The target was the alpha subunit of glycine–tRNA ligase from Enterobacterales, possibly just one domain of it: MDFLFTCFEQYEKEAQQLLALENPLPLPAYERILKAAHSFNLLDARKAISVTERQRYILRIRTLTKAVAEAYYASREALGFPMCNKDK

The starting binder was an antibody Fv: VH: QVHLVQSGAEVKKPGASVKVSCKASGYTNSLLYIHWVRQAPGQRLEWMGWIRLNSGYTRYSQKFQDRVTITRDTSASTAYMELSSLRSEDTAVYYCALFDKFSDEYGTDIWGQGTMVTVSS VL: DIVMTQSPDSLAVSLGERATINCKSSQNLLDSILEVDELAWYQQKPGQPPKLLFYWASFRASGVPDRFSGSGSGTDFTLTISSLQAEDVAVYYCHQSLKLPYTFGGGTKVEIK

Binder residues are marked HC (heavy chain) or LC (light chain), and unmarked residues are the target's. Numbering is sequential along each chain. All structures and binding effects here were predicted by computation, not measured.

The site was mostly helical. At the start, CDR-H1 and CDR-H2 met Leu19 and Ala20, and CDR-H2 also reached Ala74 and Glu77. In CDR-H3, HC Phe102 lay against Thr63, Leu64 and Ala67, and HC Tyr106 against Arg60. CDR-L1 brought acidic and aliphatic side chains to Arg62 and Lys66, while the aromatics of CDR-L2 covered Leu59. Each mutant was compared with the template, the best design up to that point, beginning with this Fv.

HC N54D + LC E35D, computed against the template, was negative for binding. HC Asn54 had hydrogen-bonded to the backbone of Ala20, and LC Glu35 had formed a salt bridge with Arg62. Aspartate lacks asparagine's side-chain donor and has less reach than glutamate, so either edit could have mattered. The mutant had no reliable pose to distinguish them.

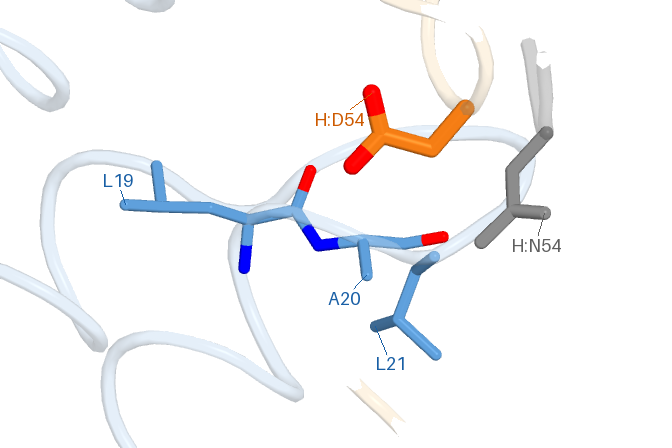
HC N54D near Leu19, Ala20 and Leu21, with the old side chain gray, the new one orange and target residues blue. In every panel, a dashed line is a polar contact in that particular model; only those that persist from model to model count as bonds in the text.

With HC L31F + LC E35Y included, the binder was expected to underperform the template. HC Leu31 in CDR-H1 had rested on Leu19 and Ala20, and LC Glu35 on Arg62. Both gave way to bulkier rings that may have fitted poorly, although the model could not place this mutant with confidence.

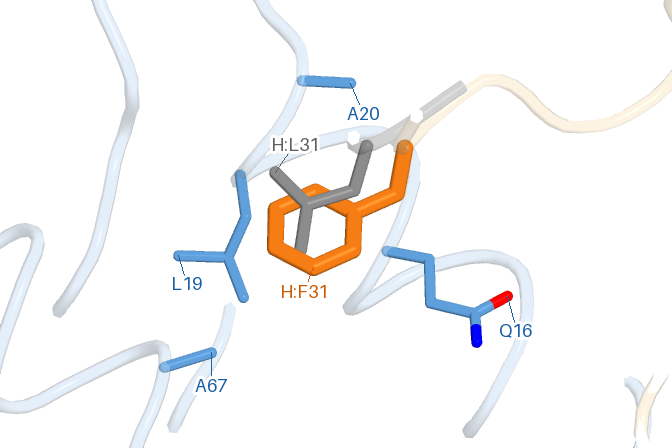
HC L31F beside Gln16, Leu19, Ala20 and Ala67.

The predicted outcome of HC S55G + LC F59L was a loss of binding. HC Ser55 had only grazed Leu21 and Glu22, whereas LC Phe59 had packed against Gln55 and Leu59. Glycine can loosen a loop, and leucine offers less flat surface than a ring, but no dependable pose supported either explanation.

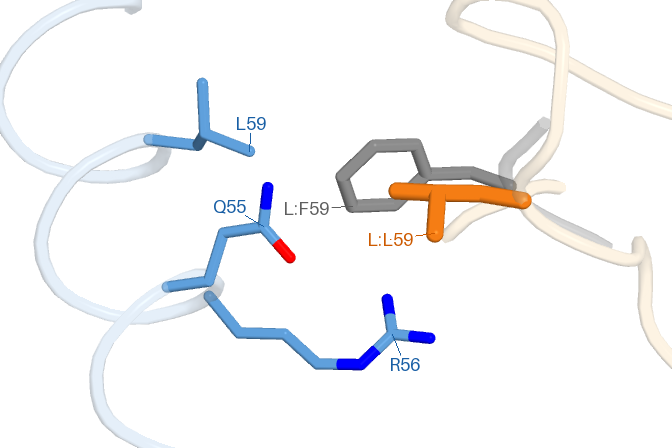
LC F59L, laid onto the earlier design's pose, with Gln55, Arg56 and Leu59.

The binder with HC I34M + LC L34I was a weaker predicted hit than the template. HC Ile34 had made no lasting target contact. LC Leu34 had nestled among Arg62, Thr63 and Lys66, its backbone hydrogen-bonded to Arg62. Isoleucine branches closer to the backbone and might have disturbed that arrangement, though the mutant's placement was uncertain.

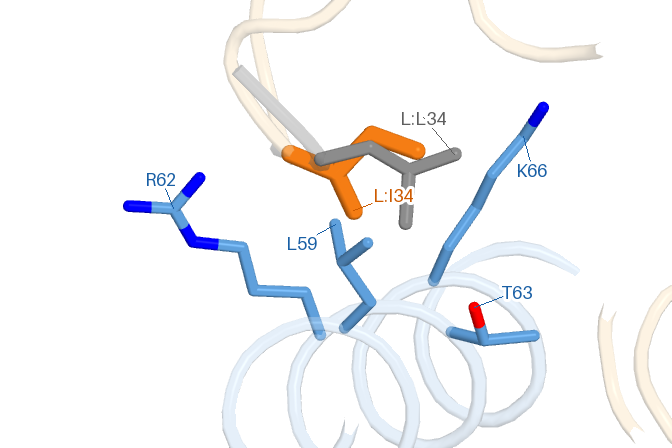
LC L34I among Leu59, Arg62, Thr63 and Lys66.

Modelled against the template, LC I33F + LC F59Y was unfavorable for binding. LC Ile33 had leaned on Lys66, and LC Phe59 on Gln55 and Leu59. The edits added bulk to the first position and a hydroxyl to the second. No trustworthy pose emerged, so the cause remained open.

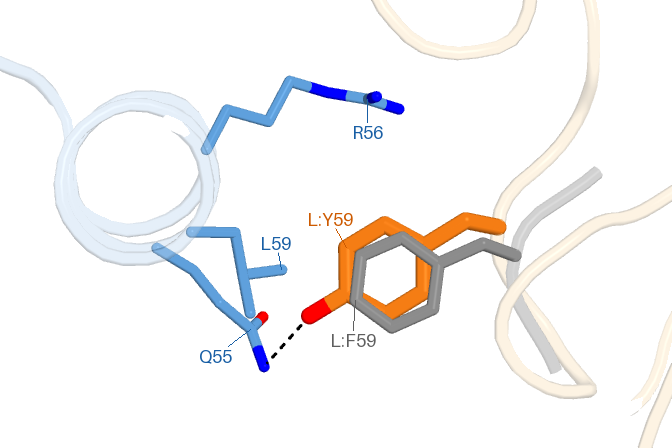
LC F59Y next to Gln55, Arg56 and Leu59.

Carrying HC S30Q + LC L34W, the binder was predicted to fall short of the template. HC Ser30 had merely brushed Ala20, while LC Leu34 had been closely engaged with Arg62, Thr63 and Lys66. Crowding by the large indole was a plausible cause, but the binding mode was unresolved.

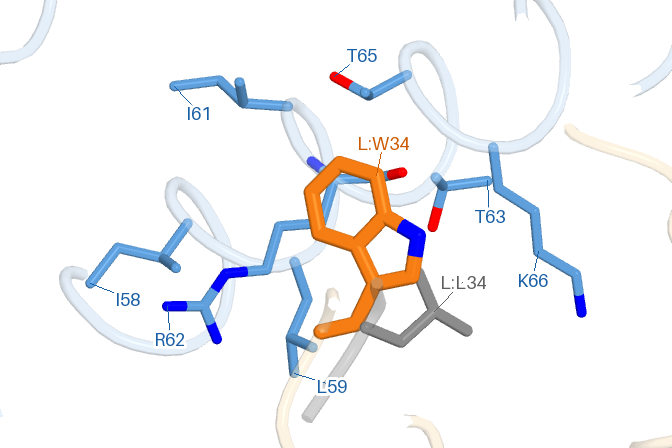
LC L34W, laid onto the earlier design's pose, with the target stretch from Ile58 to Lys66.

The computed outcome of HC Y57R + HC D109W was a large gain in binding. HC Arg57 in CDR-H2 kept the tyrosine's packing on Ala74 and added a salt bridge to Glu77, already the partner of HC Arg59. Arginine suited this spot, with a hydrocarbon stem for the alanine and a positive tip for the carboxylate. HC position 109 in CDR-H3 had no persistent target contact before or after.

Elsewhere, HC Arg52 gained a hydrogen bond to the Leu21 backbone, HC Lys101 paired with Glu70, and HC Phe102 reached Gln16, while HC Leu31 lost its packing on Leu19. The tryptophan may have helped indirectly, so the credit belonged to the pair. This mutant became the template.

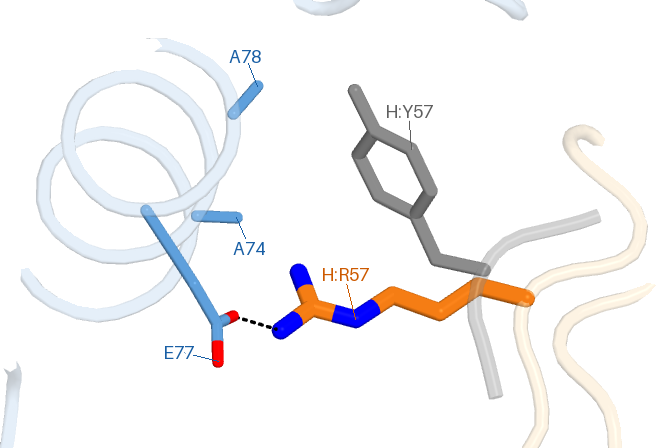
HC Y57R with Ala74, Glu77 and Ala78.

The binder with HC S30T + HC S103P ranked as a weaker predicted hit than the new template. HC Thr30 skimmed Gln16 as well as Ala20, and HC Pro103 packed on Arg60, where the serine had made no steady contact. These additions did not explain the loss. Proline may have constrained CDR-H3 unfavorably.

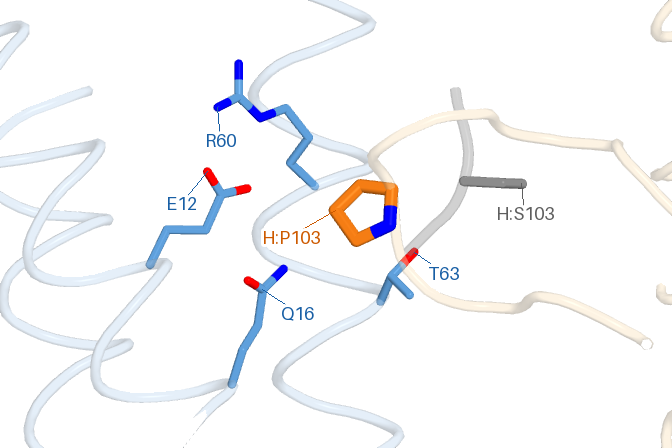
HC S103P near Glu12, Gln16, Arg60 and Thr63, with the old binder laid onto the new pose.

Computed against the template, HC S55Y + LC E35I counted against binding. HC Tyr55 packed on Pro24 and Ala74, where serine had only grazed Glu22. LC Ile35 stayed against Arg62 without the salt bridge. HC Asn54 gained a hydrogen bond to the Leu21 backbone as HC Arg52 lost its own, HC Phe102 left Leu19, and LC Phe59 left Gln55. The new packing may thus have come at the price of a shifted interface.

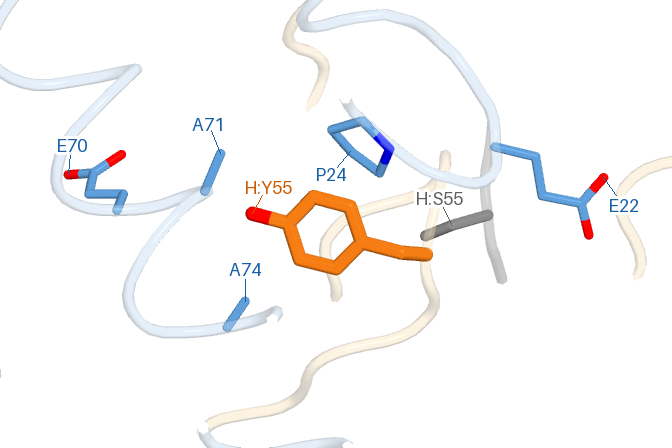
HC S55Y among Glu22, Pro24, Glu70, Ala71 and Ala74.

With HC R59Q + HC F102S included, the binder was expected to underperform the template by a wide margin. HC Arg59 had been paired with Glu77, and HC Phe102 had covered Gln16, Leu19, Leu64 and Ala67. Glutamine cannot supply the charge, nor serine fill that largely nonpolar patch. No credible pose remained, and the two costs could not be separated.

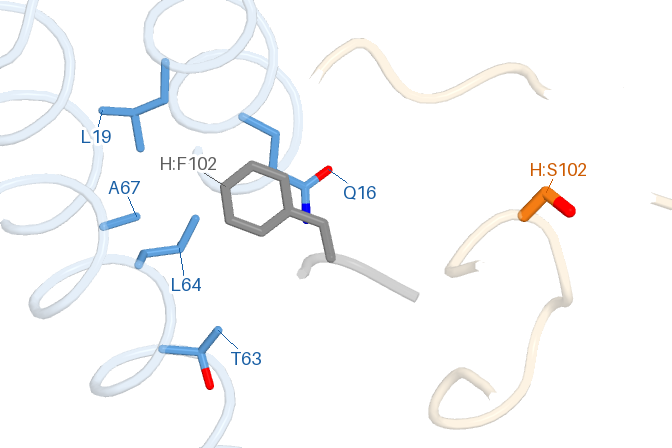
HC F102S, laid onto the earlier design's pose, with Gln16, Leu19, Thr63, Leu64 and Ala67.

The modelled outcome of HC Y33L + HC F99Y was a severe loss of binding. HC Tyr33 had hardly met Glu70, and HC Phe99 had no stable target contact, so the contacts did not explain it. The mutant could not be confidently placed. One or both rings may have supported the heavy-chain loops.

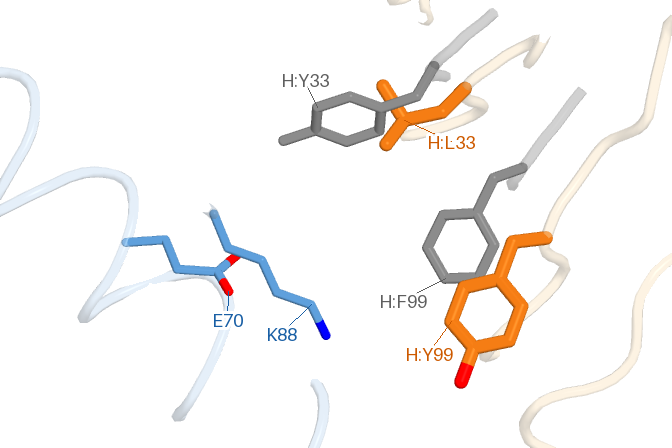
HC Y33L + HC F99Y with Glu70 and Lys88.

The binder with HC R52Y + LC L98I was predicted to be a weaker hit than the template. HC Arg52 had hydrogen-bonded to the backbones of Leu19 and Leu21, whereas tyrosine only skimmed Leu19 and Ala20. Arginine's several donors probably suited the exposed carbonyls at this helix end. LC position 98 stayed off the target. HC Phe102 also lost Leu19, and HC Tyr106 traded Thr63 for Arg56.

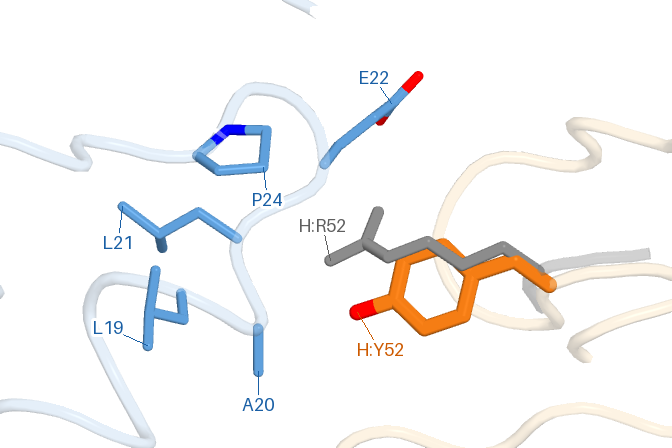
HC R52Y beside Leu19, Ala20, Leu21, Glu22 and Pro24.

HC F99I + LC F59S, computed against the template, was strongly negative for binding. LC Ser59 gave up the phenylalanine's packing on Gln55 and Leu59, presumably being too small and polar to replace it. HC position 99 remained out of contact, yet HC Arg52 lost its bond to Leu21, HC Phe102 left Leu19, and HC Tyr106 left Thr63. An internal disturbance from HC F99I may therefore have contributed.

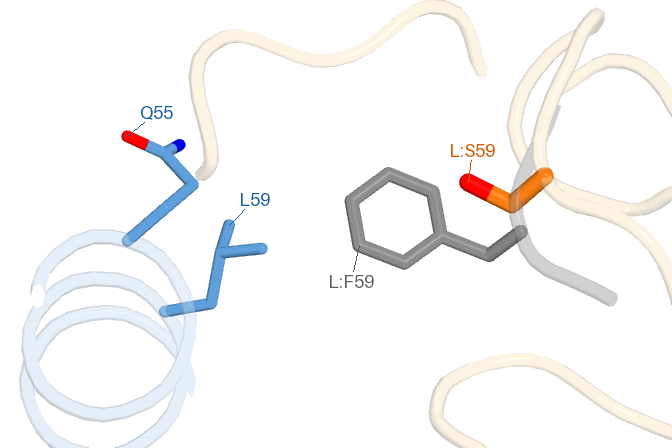
LC F59S opposite Gln55 and Leu59.

Carrying LC F59Y + LC Y102L, the binder was expected to trail the template. LC Tyr59 kept the packing on Leu59 and hydrogen-bonded to Gln55 instead of packing against it. LC position 102 in CDR-L3 had no steady contact with either side chain. The new bond may not have repaid the cost of desolvating a hydroxyl, or the lost ring may have supported the Fv.

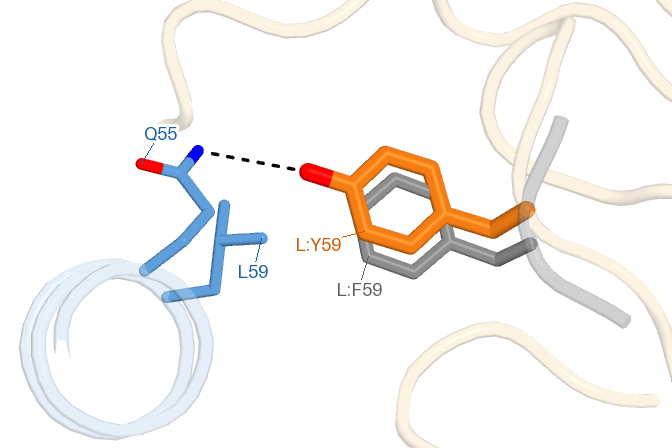
LC F59Y with Gln55 and Leu59.

The predicted outcome of HC I34M + HC E105H was a gain in binding. Neither position, in CDR-H1 and CDR-H3 respectively, held a steady target contact before or after, but HC Asn54 now packed on Ala20. Altered packing beneath the loops or the removal of a negative charge may have helped indirectly. HC I34M had earlier lost ground alongside LC L34I, so its own contribution was unclear. Both edits entered the template.

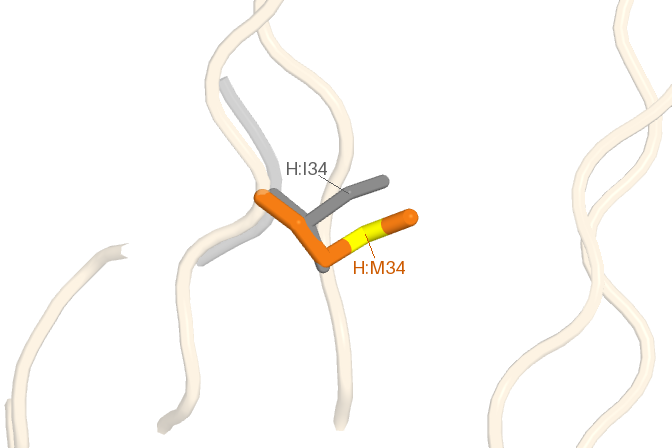
HC I34M, with no target residue close enough to be drawn.

The binder with LC E35L + LC L100M was a comparable predicted hit to the template, which was retained. LC Leu35 packed on Arg62 without glutamate's salt bridge, and LC position 100 stayed clear of the target. That bridge therefore appeared dispensable here. The earlier losses with aspartate, tyrosine and isoleucine at LC position 35 may have reflected their shapes or the accompanying edits.

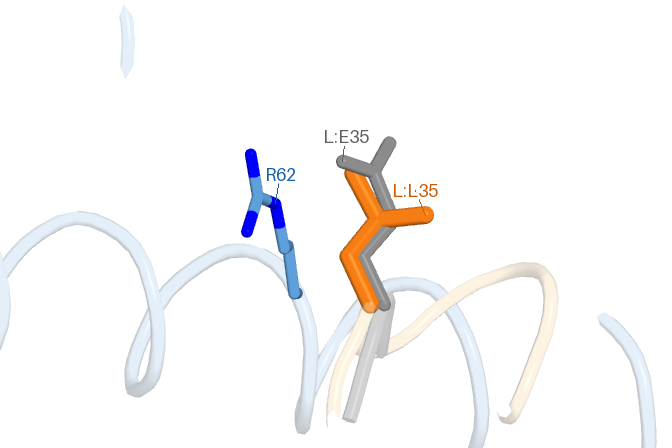
LC E35L against Arg62.

Modelled against the template, HC S55T + HC R59K was detrimental to binding. HC Lys59 kept the positive charge but lost the salt bridge to Glu77, suggesting that arginine's reach and broad guanidinium mattered. HC Thr55 packed on Pro24 where serine had met Glu22. HC Asn54 gained a bond to the Leu21 backbone, and LC Ile33 lost Thr65.

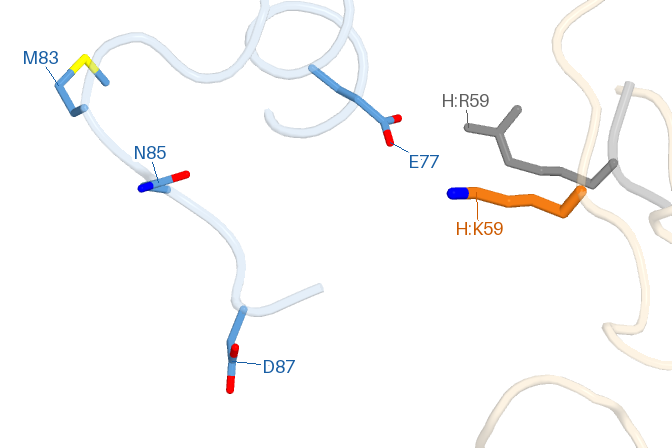
HC R59K with Glu77, Met83, Asn85 and Asp87.

With HC L31Y + LC S97N included, the binder was predicted to underperform the template. HC Tyr31 packed on Leu19, which the leucine had only brushed, but HC Asn54 lost its packing on Ala20. LC Asn97 in CDR-L3 gave up the serine's faint contact with Lys88. As with phenylalanine earlier, a ring at HC position 31 may have been an awkward fit.

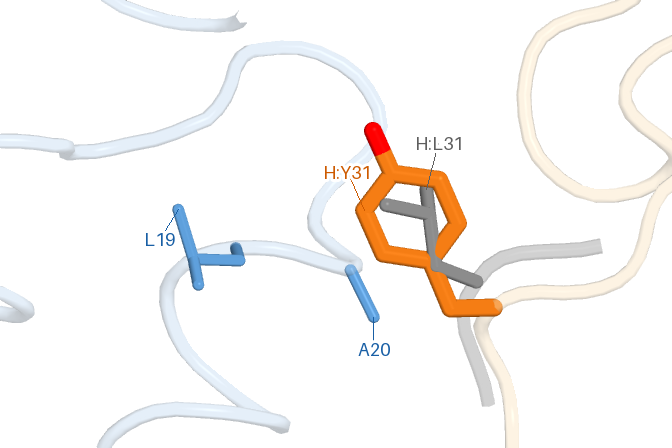
HC L31Y beside Leu19 and Ala20.

The best design overall carried HC I34M + HC Y57R + HC E105H + HC D109W and an unchanged light chain. It was predicted to bind far better than the start, with moderate confidence in the modelled interface.

Its sequences were: VH: QVHLVQSGAEVKKPGASVKVSCKASGYTNSLLYMHWVRQAPGQRLEWMGWIRLNSGRTRYSQKFQDRVTITRDTSASTAYMELSSLRSEDTAVYYCALFDKFSDHYGTWIWGQGTMVTVSS VL: DIVMTQSPDSLAVSLGERATINCKSSQNLLDSILEVDELAWYQQKPGQPPKLLFYWASFRASGVPDRFSGSGSGTDFTLTISSLQAEDVAVYYCHQSLKLPYTFGGGTKVEIK

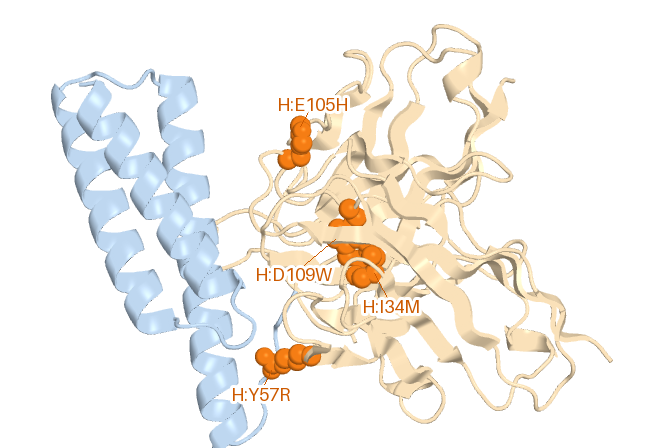
The final complex, with the target pale blue, the binder pale orange and the side chains that differ from the start as orange spheres.

Since every mutant combined edits, the preferences at single positions were inferences. The predictions favored a nonpolar center, with HC Phe102 over Leu19, Leu64 and Ala67 and HC Tyr106 on Arg60 and Thr63. Beside it they favored hydrogen-bond donors, HC Arg52 and HC Asn54, for the backbone from Leu19 to Leu21. The acidic flank was matched by HC Arg57 and HC Arg59 at Glu77 and by HC Lys101 at Glu70.

On the light chain, the favored arrangement paired LC Asp31 and LC Glu38 with Lys66, fitted LC Leu34 among Arg62, Thr63 and Lys66, and covered Leu59 with LC Trp56 and LC Phe59. Glutamate or leucine served at LC position 35. The predictions disfavored mutants that put rings at HC position 31, shrank HC Phe102, or replaced HC Arg52, HC Arg59, HC Ser55, LC Leu34 or LC Phe59, even conservatively. They also favored keeping HC Tyr33 and HC Phe99, although these made little or no contact with the target.